Side-chain swaps in an antibody Fv against a Rhizobium transmembrane protein

The surface covered by the antibody Fv, on a transmembrane protein from Rhizobium, consisted of strands and their connecting loops, with hydrophobic side chains lying among charged ones. All structures and changes in binding described here came from calculations on predicted interfaces, and none was measured.

Target sequence: MRNILSSVGAAALLLSAVNSYAADLPAGAKKVTMEEFKAFADGKHVKVEILDLEKPLTADLVWSWKKGTITGKADVGGKMIDVKTKLTFRGDKACSNGKGEKPNCHFIYIDGDKFYEVRDDMKVHAISTVG

Starting Fv: VH: QVQLVQSGAEVKKPGASVKVSCKASGYTFTKYNMEWVRQAPRQGLEWMGEIVPKKDNTRLNQKFKDRVTMTRDTSTSTVYMELSSLRSEDTAVYYCARDDKKYGMIYWGQGTLVTVSS VL: DIVMTQTPLSLSVTPGQPASISCRSSQSLQYYFLSNLIYWYLHKPGQPPQLLIYEVSKRLSGVPDRFSGSGSGTDFTLKISRVEAEDVGVYYCMQFFQWPDTFGGGTKVEIK

Predicted starting complex, target first:
Amino acid sequence: MRNILSSVGAAALLLSAVNSYAADLPAGAKKVTMEEFKAFADGKHVKVEILDLEKPLTADLVWSWKKGTITGKADVGGKMIDVKTKLTFRGDKACSNGKGEKPNCHFIYIDGDKFYEVRDDMKVHAISTVG
Amino acid sequence: QVQLVQSGAEVKKPGASVKVSCKASGYTFTKYNMEWVRQAPRQGLEWMGEIVPKKDNTRLNQKFKDRVTMTRDTSTSTVYMELSSLRSEDTAVYYCARDDKKYGMIYWGQGTLVTVSS
Amino acid sequence: DIVMTQTPLSLSVTPGQPASISCRSSQSLQYYFLSNLIYWYLHKPGQPPQLLIYEVSKRLSGVPDRFSGSGSGTDFTLKISRVEAEDVGVYYCMQFFQWPDTFGGGTKVEIK
Repeated sequence: MRNILSSVGAAALLLSAVNSYAADLPAGAKKVTMEEFKAFADGKHVKVEILDLEKPLTADLVWSWKKGTITGKADVGGKMIDVKTKLTFRGDKACSNGKGEKPNCHFIYIDGDKFYEVRDDMKVHAISTVG
Repeated sequence: QVQLVQSGAEVKKPGASVKVSCKASGYTFTKYNMEWVRQAPRQGLEWMGEIVPKKDNTRLNQKFKDRVTMTRDTSTSTVYMELSSLRSEDTAVYYCARDDKKYGMIYWGQGTLVTVSS
Repeated sequence: DIVMTQTPLSLSVTPGQPASISCRSSQSLQYYFLSNLIYWYLHKPGQPPQLLIYEVSKRLSGVPDRFSGSGSGTDFTLKISRVEAEDVGVYYCMQFFQWPDTFGGGTKVEIK
């Protein structure tokens, strides 16, 4: 009985995923391990576009395994923000958070020169273009 | 010194329009967005929208739909907010404020009281 | 629209005593590489609003250290460790996370 309520909750989340701000993962993108992700992105400059916000958000970031950080600058609806967050990992998810904040974690898919941060509902949170 | 000076108080009848000006000085006008915020008597603050002076484009609160227009004149470093089809609930103090990027709104105009009465 | 719900609606505080103001958003404002875009303003009668706290917990230069902000996700708090007479006014939280930018309903702080 209680598992059915969890399924109803998941169905409600699917209804909200019809939101025009969510995007689909490209057919050719492949899920990667955190070791594969490191090899792909560590220390490289990436241009990021956040896809599940109404307010436009783009960024220029560096993911650093050595420093355990993601740093750079973001543009949030015309407001420039400095970015410095902690980079951590949970299984096959990459996670980030500001100081004292709860980690936000995503699966990583790669296609060409891009990597995709993917939510549990399989919708794309962010696209990053390497280089 | 950054300064935002607004036009004076206005009294309007329902159905009229009002155009409030906000003259900026002490900084490079096109480098910062300008926000409009109002407060009706005994009400909270309400964001009306913003204008990007460099590109002359806007983001408006959909609550106002087609009733609000924001414009600017870069030669005079002035932004304008026009509210049309005025209703009594539009009686408020209207503020312009500069968006100071990561800091939010630090510099505010003195406010313009708009009174809409029959 | 993101609804920002403030509690309490008003506070009557003995001078020198602490005050705490809660702000809750209708959806999570936490992003993986951004500080939450939550701001706190004080609006005194006859003056424009004044910024106190930006990005949840960062005090604007010149704001006394008795003001502190905290929170993440949906729950944010402004604390005044010792309320003084000049702290009287209406406090507003505000989100820049999503258009339209929205304020909380306000919390009036008064001296007993």

Numbering is sequential along each chain, and antibody residues are marked heavy or light. Each step was applied to the parent, the best design up to that point.

Step 1 was light W99->H in CDR-L3, where the tryptophan lay against target K55, P56 and G77. The swap scored far below the parent and was dropped. The complex could not be modelled reliably, so it was only an inference that the smaller, more polar histidine covered these loops poorly.

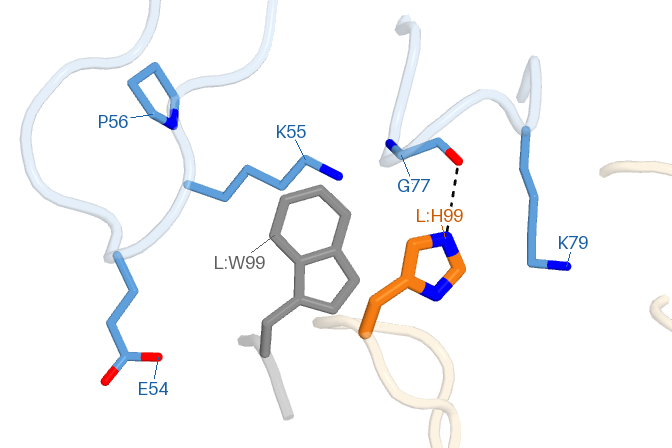
Light W99->H near target K55, P56 and G77, with the old side chain gray, the new one orange and target residues blue. Here and below, any dashes link polar atoms that lie close in one sampled model; the description keeps to bonds found in a majority of the models.

Step 2, light Y31->F, removed the hydroxyl from a CDR-L1 ring resting on target L53 and H125. Predicted binding was essentially unchanged, and the parent stayed. Phenylalanine kept those contacts and added target I50, suggesting that the ring was enough in this setting.

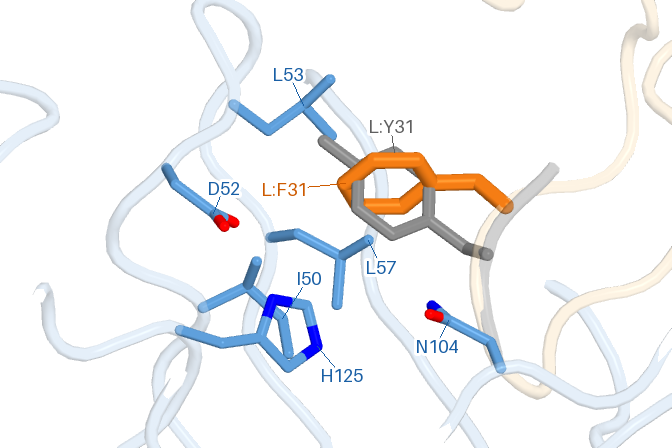
Light Y31->F beside target I50, L53 and H125.

Step 3 was light N36->D, at a CDR-L1 position with no lasting target contact. It scored about level with the parent and was not kept. Aspartate also found no steady partner, which probably explained the indifference, although some contacts shifted elsewhere.

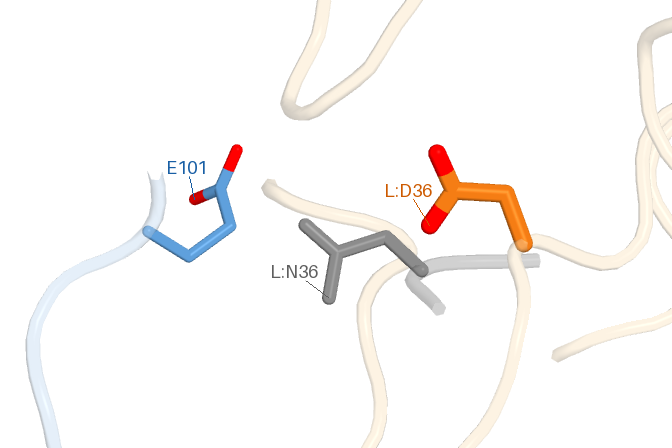
Light N36->D with target E101.

Step 4 combined light Y31->W, F33->Y and D101->Y. Light Y31 had touched target L53 and H125, light F33 had touched target L57, A74 and V83, and light D101 in CDR-L3 had formed a salt bridge with target K55. The calculation strongly disfavored the combination, which was discarded. No trustworthy structure emerged. Extra bulk, a hydroxyl among hydrophobic residues and the lost charge pair were all possible causes.

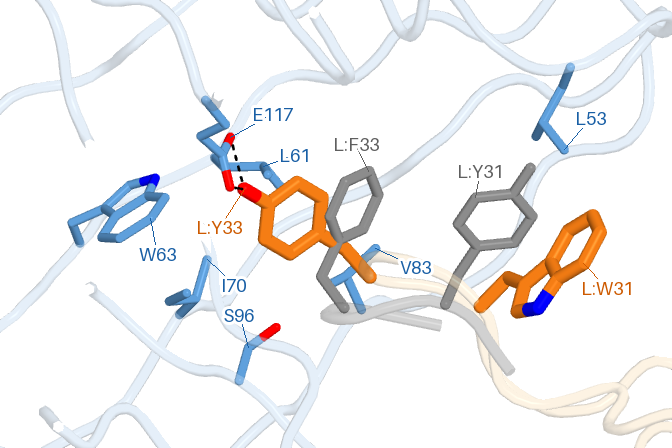
Light F33->Y and Y31->W among target L53, L61, W63, I70 and V83.

Step 5 combined light Y32->S and L34->V in CDR-L1 with light F97->L in CDR-L3. Light Y32 had rested on target S96 and hydrogen-bonded to target E117. Light L34 had only grazed target L57 and V76, as light F97 had target K55. The set was predicted to strengthen binding greatly and became the parent.

Light S32 now hydrogen-bonded to target H125, light V34 settled against target L57, V76 and I81, and light L97 met target L53. Heavy R59 gained a salt bridge with target E54, while heavy D100 and K101 made backbone hydrogen bonds to target K79 and M80, respectively. Smaller side chains may have let the loops seat more snugly, but no single swap could be credited.

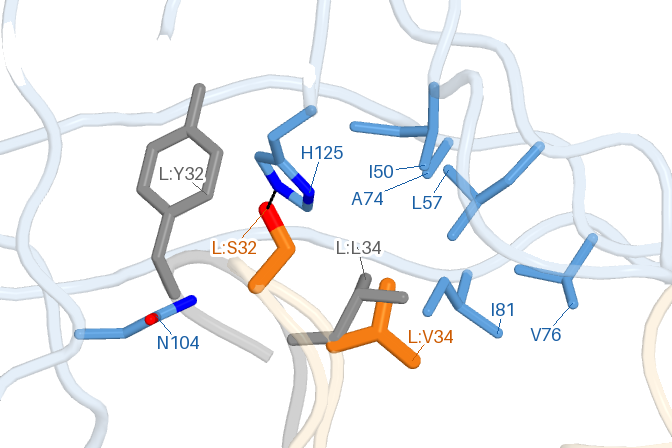
Light Y32->S and L34->V with target L57, V76, I81 and H125.

Step 6 was light Q30->S in CDR-L1. The glutamine had leaned on target E101 and hydrogen-bonded to the backbone of target K102. Serine outperformed it in silico and was carried forward. It hydrogen-bonded to target E101, and light S32 reached target I50, though light Y31 lost a bond to the backbone of target L53. A short donor seemed to suit the nearby carboxylate.

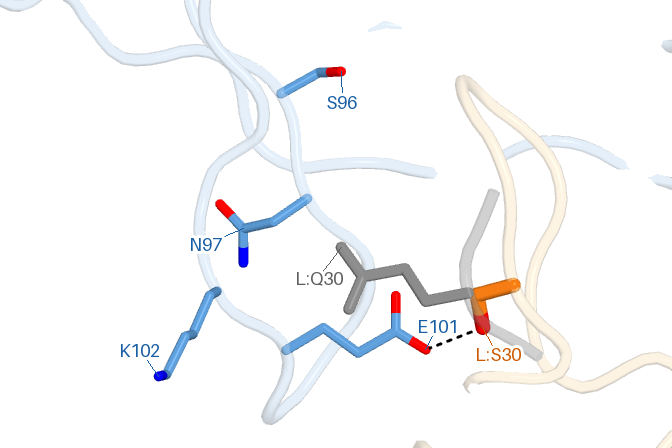
Light Q30->S beside target E101 and K102.

Step 7 joined light Y31->F, F96->Y and L97->Y. By then light Y31 touched target I50, D52, L53 and H125, and hydrogen-bonded to the side chain and backbone of that aspartate. Light F96 lay on target V76 and K79 with a backbone bond to target K55, and light L97 lay on target L53. The variant scored far below the parent and was set aside. Light F31 retained only target L53, light Y96 lost target V76, and light Y97 merely brushed target K55. Any of these losses could have contributed.

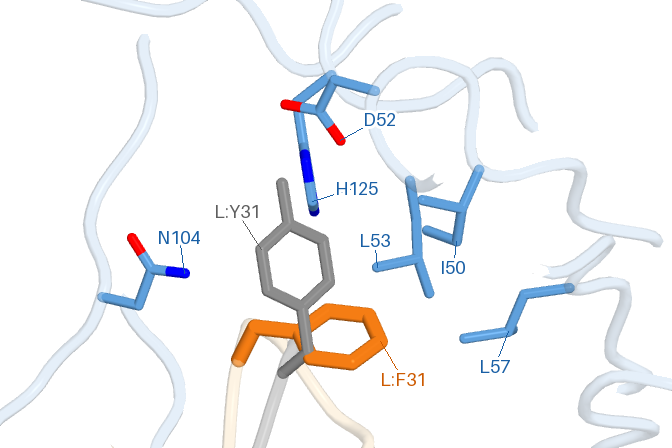
Light Y31->F near target I50, D52, L53 and H125.

Step 8, light L97->Q, replaced the leucine on target L53 with a polar side chain. This was predicted to weaken binding, so leucine stayed. Glutamine left target L53 and hardly reached target K55, and the salt bridge from heavy R59 to target E54 disappeared. The hydrophobic pairing of the leucines probably helped position the loop.

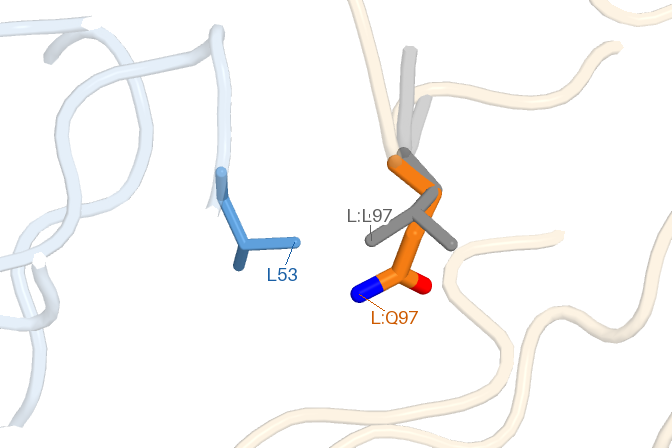
Light L97->Q with target L53.

Step 9 was light L97->Y alone, again at the contact with target L53. It underperformed badly in silico and was dropped. Tyrosine also failed to hold that contact, and light Y31 lost its bond to the backbone of target D52. Together with glutamine and the original phenylalanine, this suggested a site suited to a compact aliphatic residue. The swap could by itself have accounted for step 7.

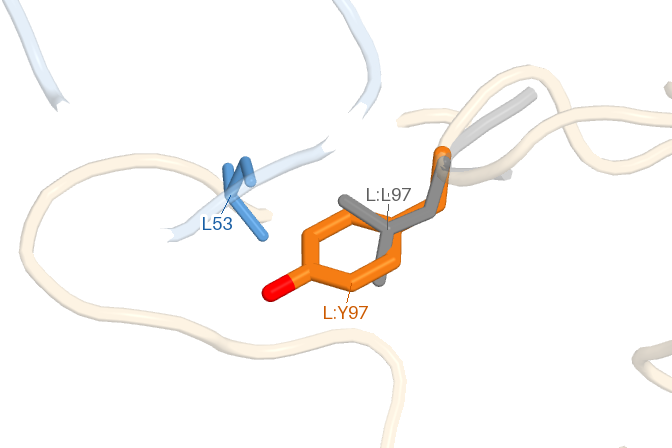
Light L97->Y with target L53.

Step 10 was heavy K101->R in CDR-H3, where the lysine's backbone hydrogen-bonded to that of target M80. The calculation had no clear preference, and lysine remained. Arginine preserved the bond, lay against target M80 and added a salt bridge with target D75. These extra contacts did not explain the flat result.

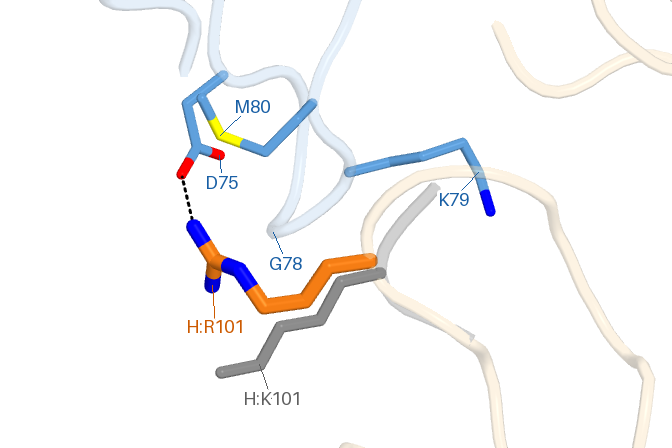
Heavy K101->R near target D75 and M80.

Step 11 combined heavy K101->R with light L37->V and D101->Y. The old residues had supplied, respectively, the backbone bond to target M80, packing against target I81 and the salt bridge with target K55. The trio was predicted to destabilize the complex and was not kept. Arginine behaved as before, light V37 lost steady contact, and light Y101 met target K55 through packing and a hydrogen bond. Since arginine alone had been neutral, the shortened side chain or the lost charge on the light chain was the likelier cause.

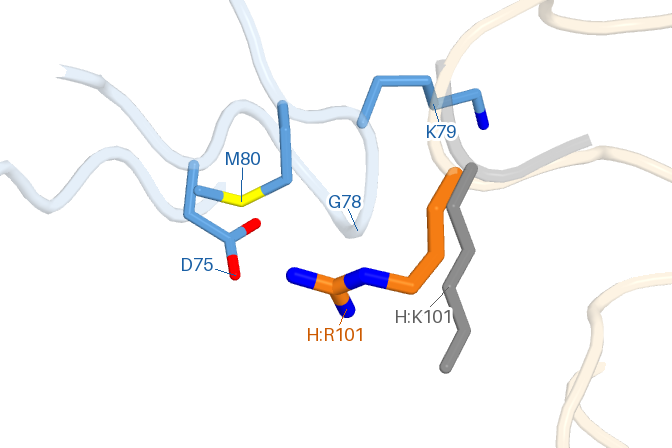
Heavy K101->R with target D75, G78, K79 and M80.

Step 12 was light Y31->M, replacing the tyrosine that bonded to target D52 and also touched target I50, L53 and H125. Methionine was heavily disfavored by the calculation, and the parent stood. It held only target L53, while light F33 moved from target W63 and I70 toward target V48, L57 and A59. Given the tolerance of phenylalanine in step 2, the ring probably mattered, though the hydroxyl may have gained importance since then.

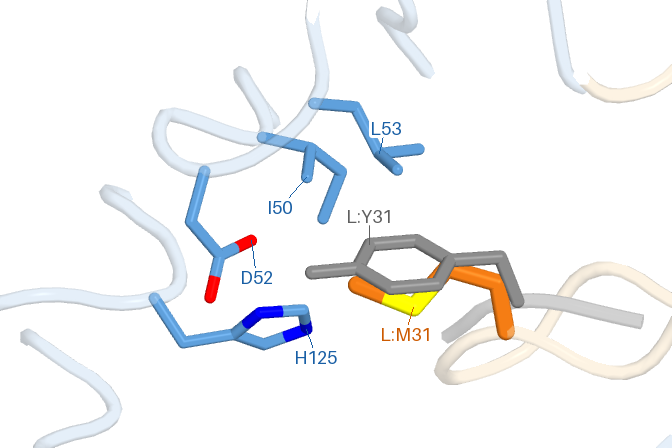
Light Y31->M among target I50, D52, L53 and H125.

Step 13 made light F96->T, Q98->Y and W99->Q in CDR-L3. Light F96 had contacted target K55, V76 and K79, light Q98 had skimmed target K55, and light W99 had covered target E54, K55 and P56. The design scored far below the parent and was discarded. Light T96 gained a hydrogen bond to target K55 but lost target V76, light Y98 reached target L53, and light Q99 kept only target E54. Heavy R59 lost its salt bridge and sat near the like charge of target K55. Losing tryptophan was a plausible cause, as in step 1, but was not isolated here.

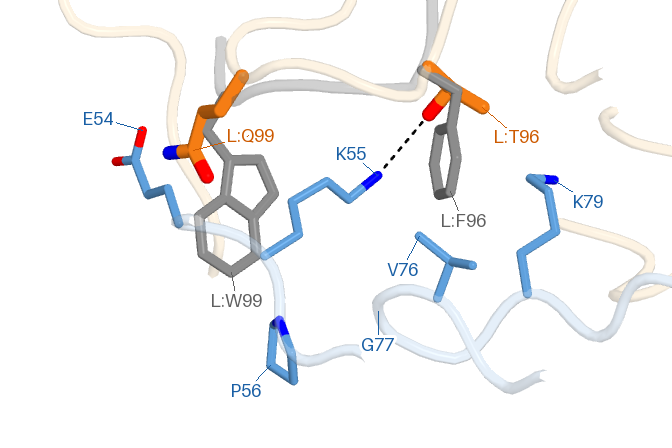
Light F96->T and W99->Q near target E54, K55, P56, V76 and K79.

Step 14 was light V56->A in CDR-L2, where valine had no persistent contact with the target. The swap was predicted to stabilize the complex and entered the parent. Alanine made no steady contact either, so the contacts left the gain unexplained.

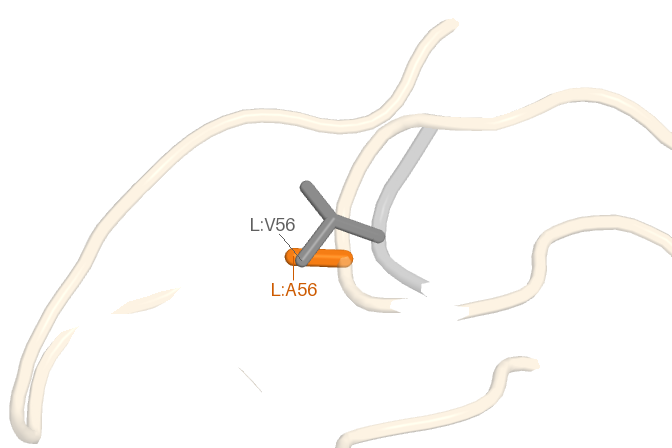
Light V56->A, with no target residue close enough to be drawn.

Step 15, light V34->M, lengthened the side chain nestled against target L57, V76 and I81. It was predicted to weaken binding sharply, and valine was retained. Methionine traded target V76 for A74, and light F33 again left target W63 and I70. Since the original leucine had also packed poorly, a short, branched side chain seemed the better fit.

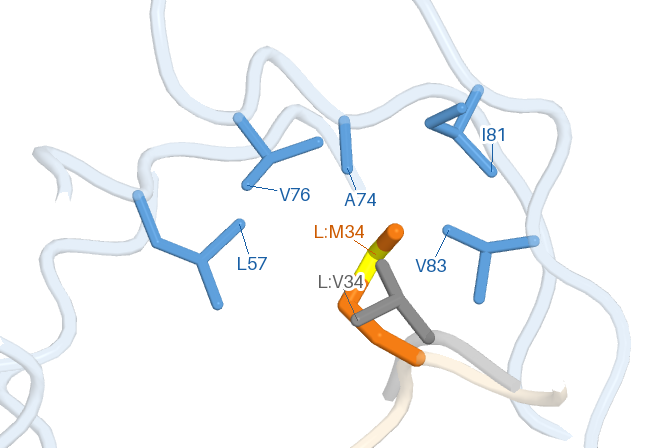
Light V34->M among target L57, A74, V76 and I81.

The best design was the parent from step 14, carrying light Q30->S, Y32->S, L34->V, V56->A and F97->L. It scored far above the starting Fv, and its interface was predicted with confidence.

Final Fv: VH: QVQLVQSGAEVKKPGASVKVSCKASGYTFTKYNMEWVRQAPRQGLEWMGEIVPKKDNTRLNQKFKDRVTMTRDTSTSTVYMELSSLRSEDTAVYYCARDDKKYGMIYWGQGTLVTVSS VL: DIVMTQTPLSLSVTPGQPASISCRSSQSLSYSFVSNLIYWYLHKPGQPPQLLIYEASKRLSGVPDRFSGSGSGTDFTLKISRVEAEDVGVYYCMQFLQWPDTFGGGTKVEIK

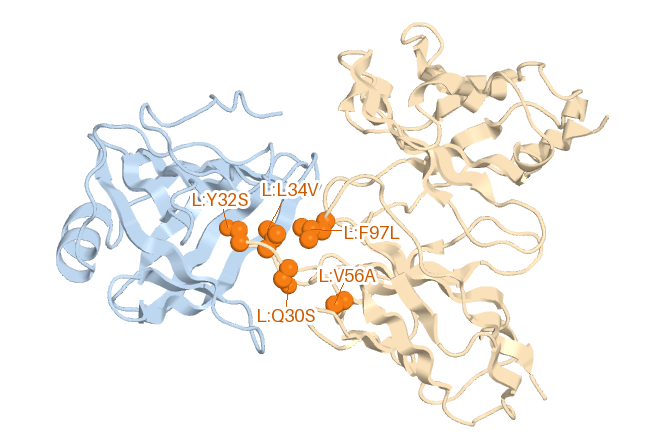
The whole final complex, with the target pale blue, the binder pale orange and the side chains that differ from the start as orange spheres.

The predictions favored an interface carried mainly by CDR-L1 and CDR-L3. Aromatic residues provided broad coverage: light Y31 at target D52, L53 and H125, light F33 among target I50, L61, W63, I70 and V83, light F96 on target V76 and K79, and light W99 over target E54 to P56. Between them, the calculation preferred compact aliphatic residues, with light V34 against target L57, V76 and I81 and light L97 against target L53. Small hydrogen-bonding residues, light S30 and S32, faced target E101 and H125, and alanine was preferred to valine at light 56. Salt bridges joined heavy R59 to target E54, heavy D99 to target K79 and light D101 to target K55.

The changes to avoid, by these predictions, were removing the ring at light 31, shrinking light W99, lengthening light V34, and placing a polar or aromatic residue at light 97. Several strongly disfavored designs also drew light F33 away from target W63, so the favored side chains appeared to be those that fitted their own sites while leaving that neighbor in place.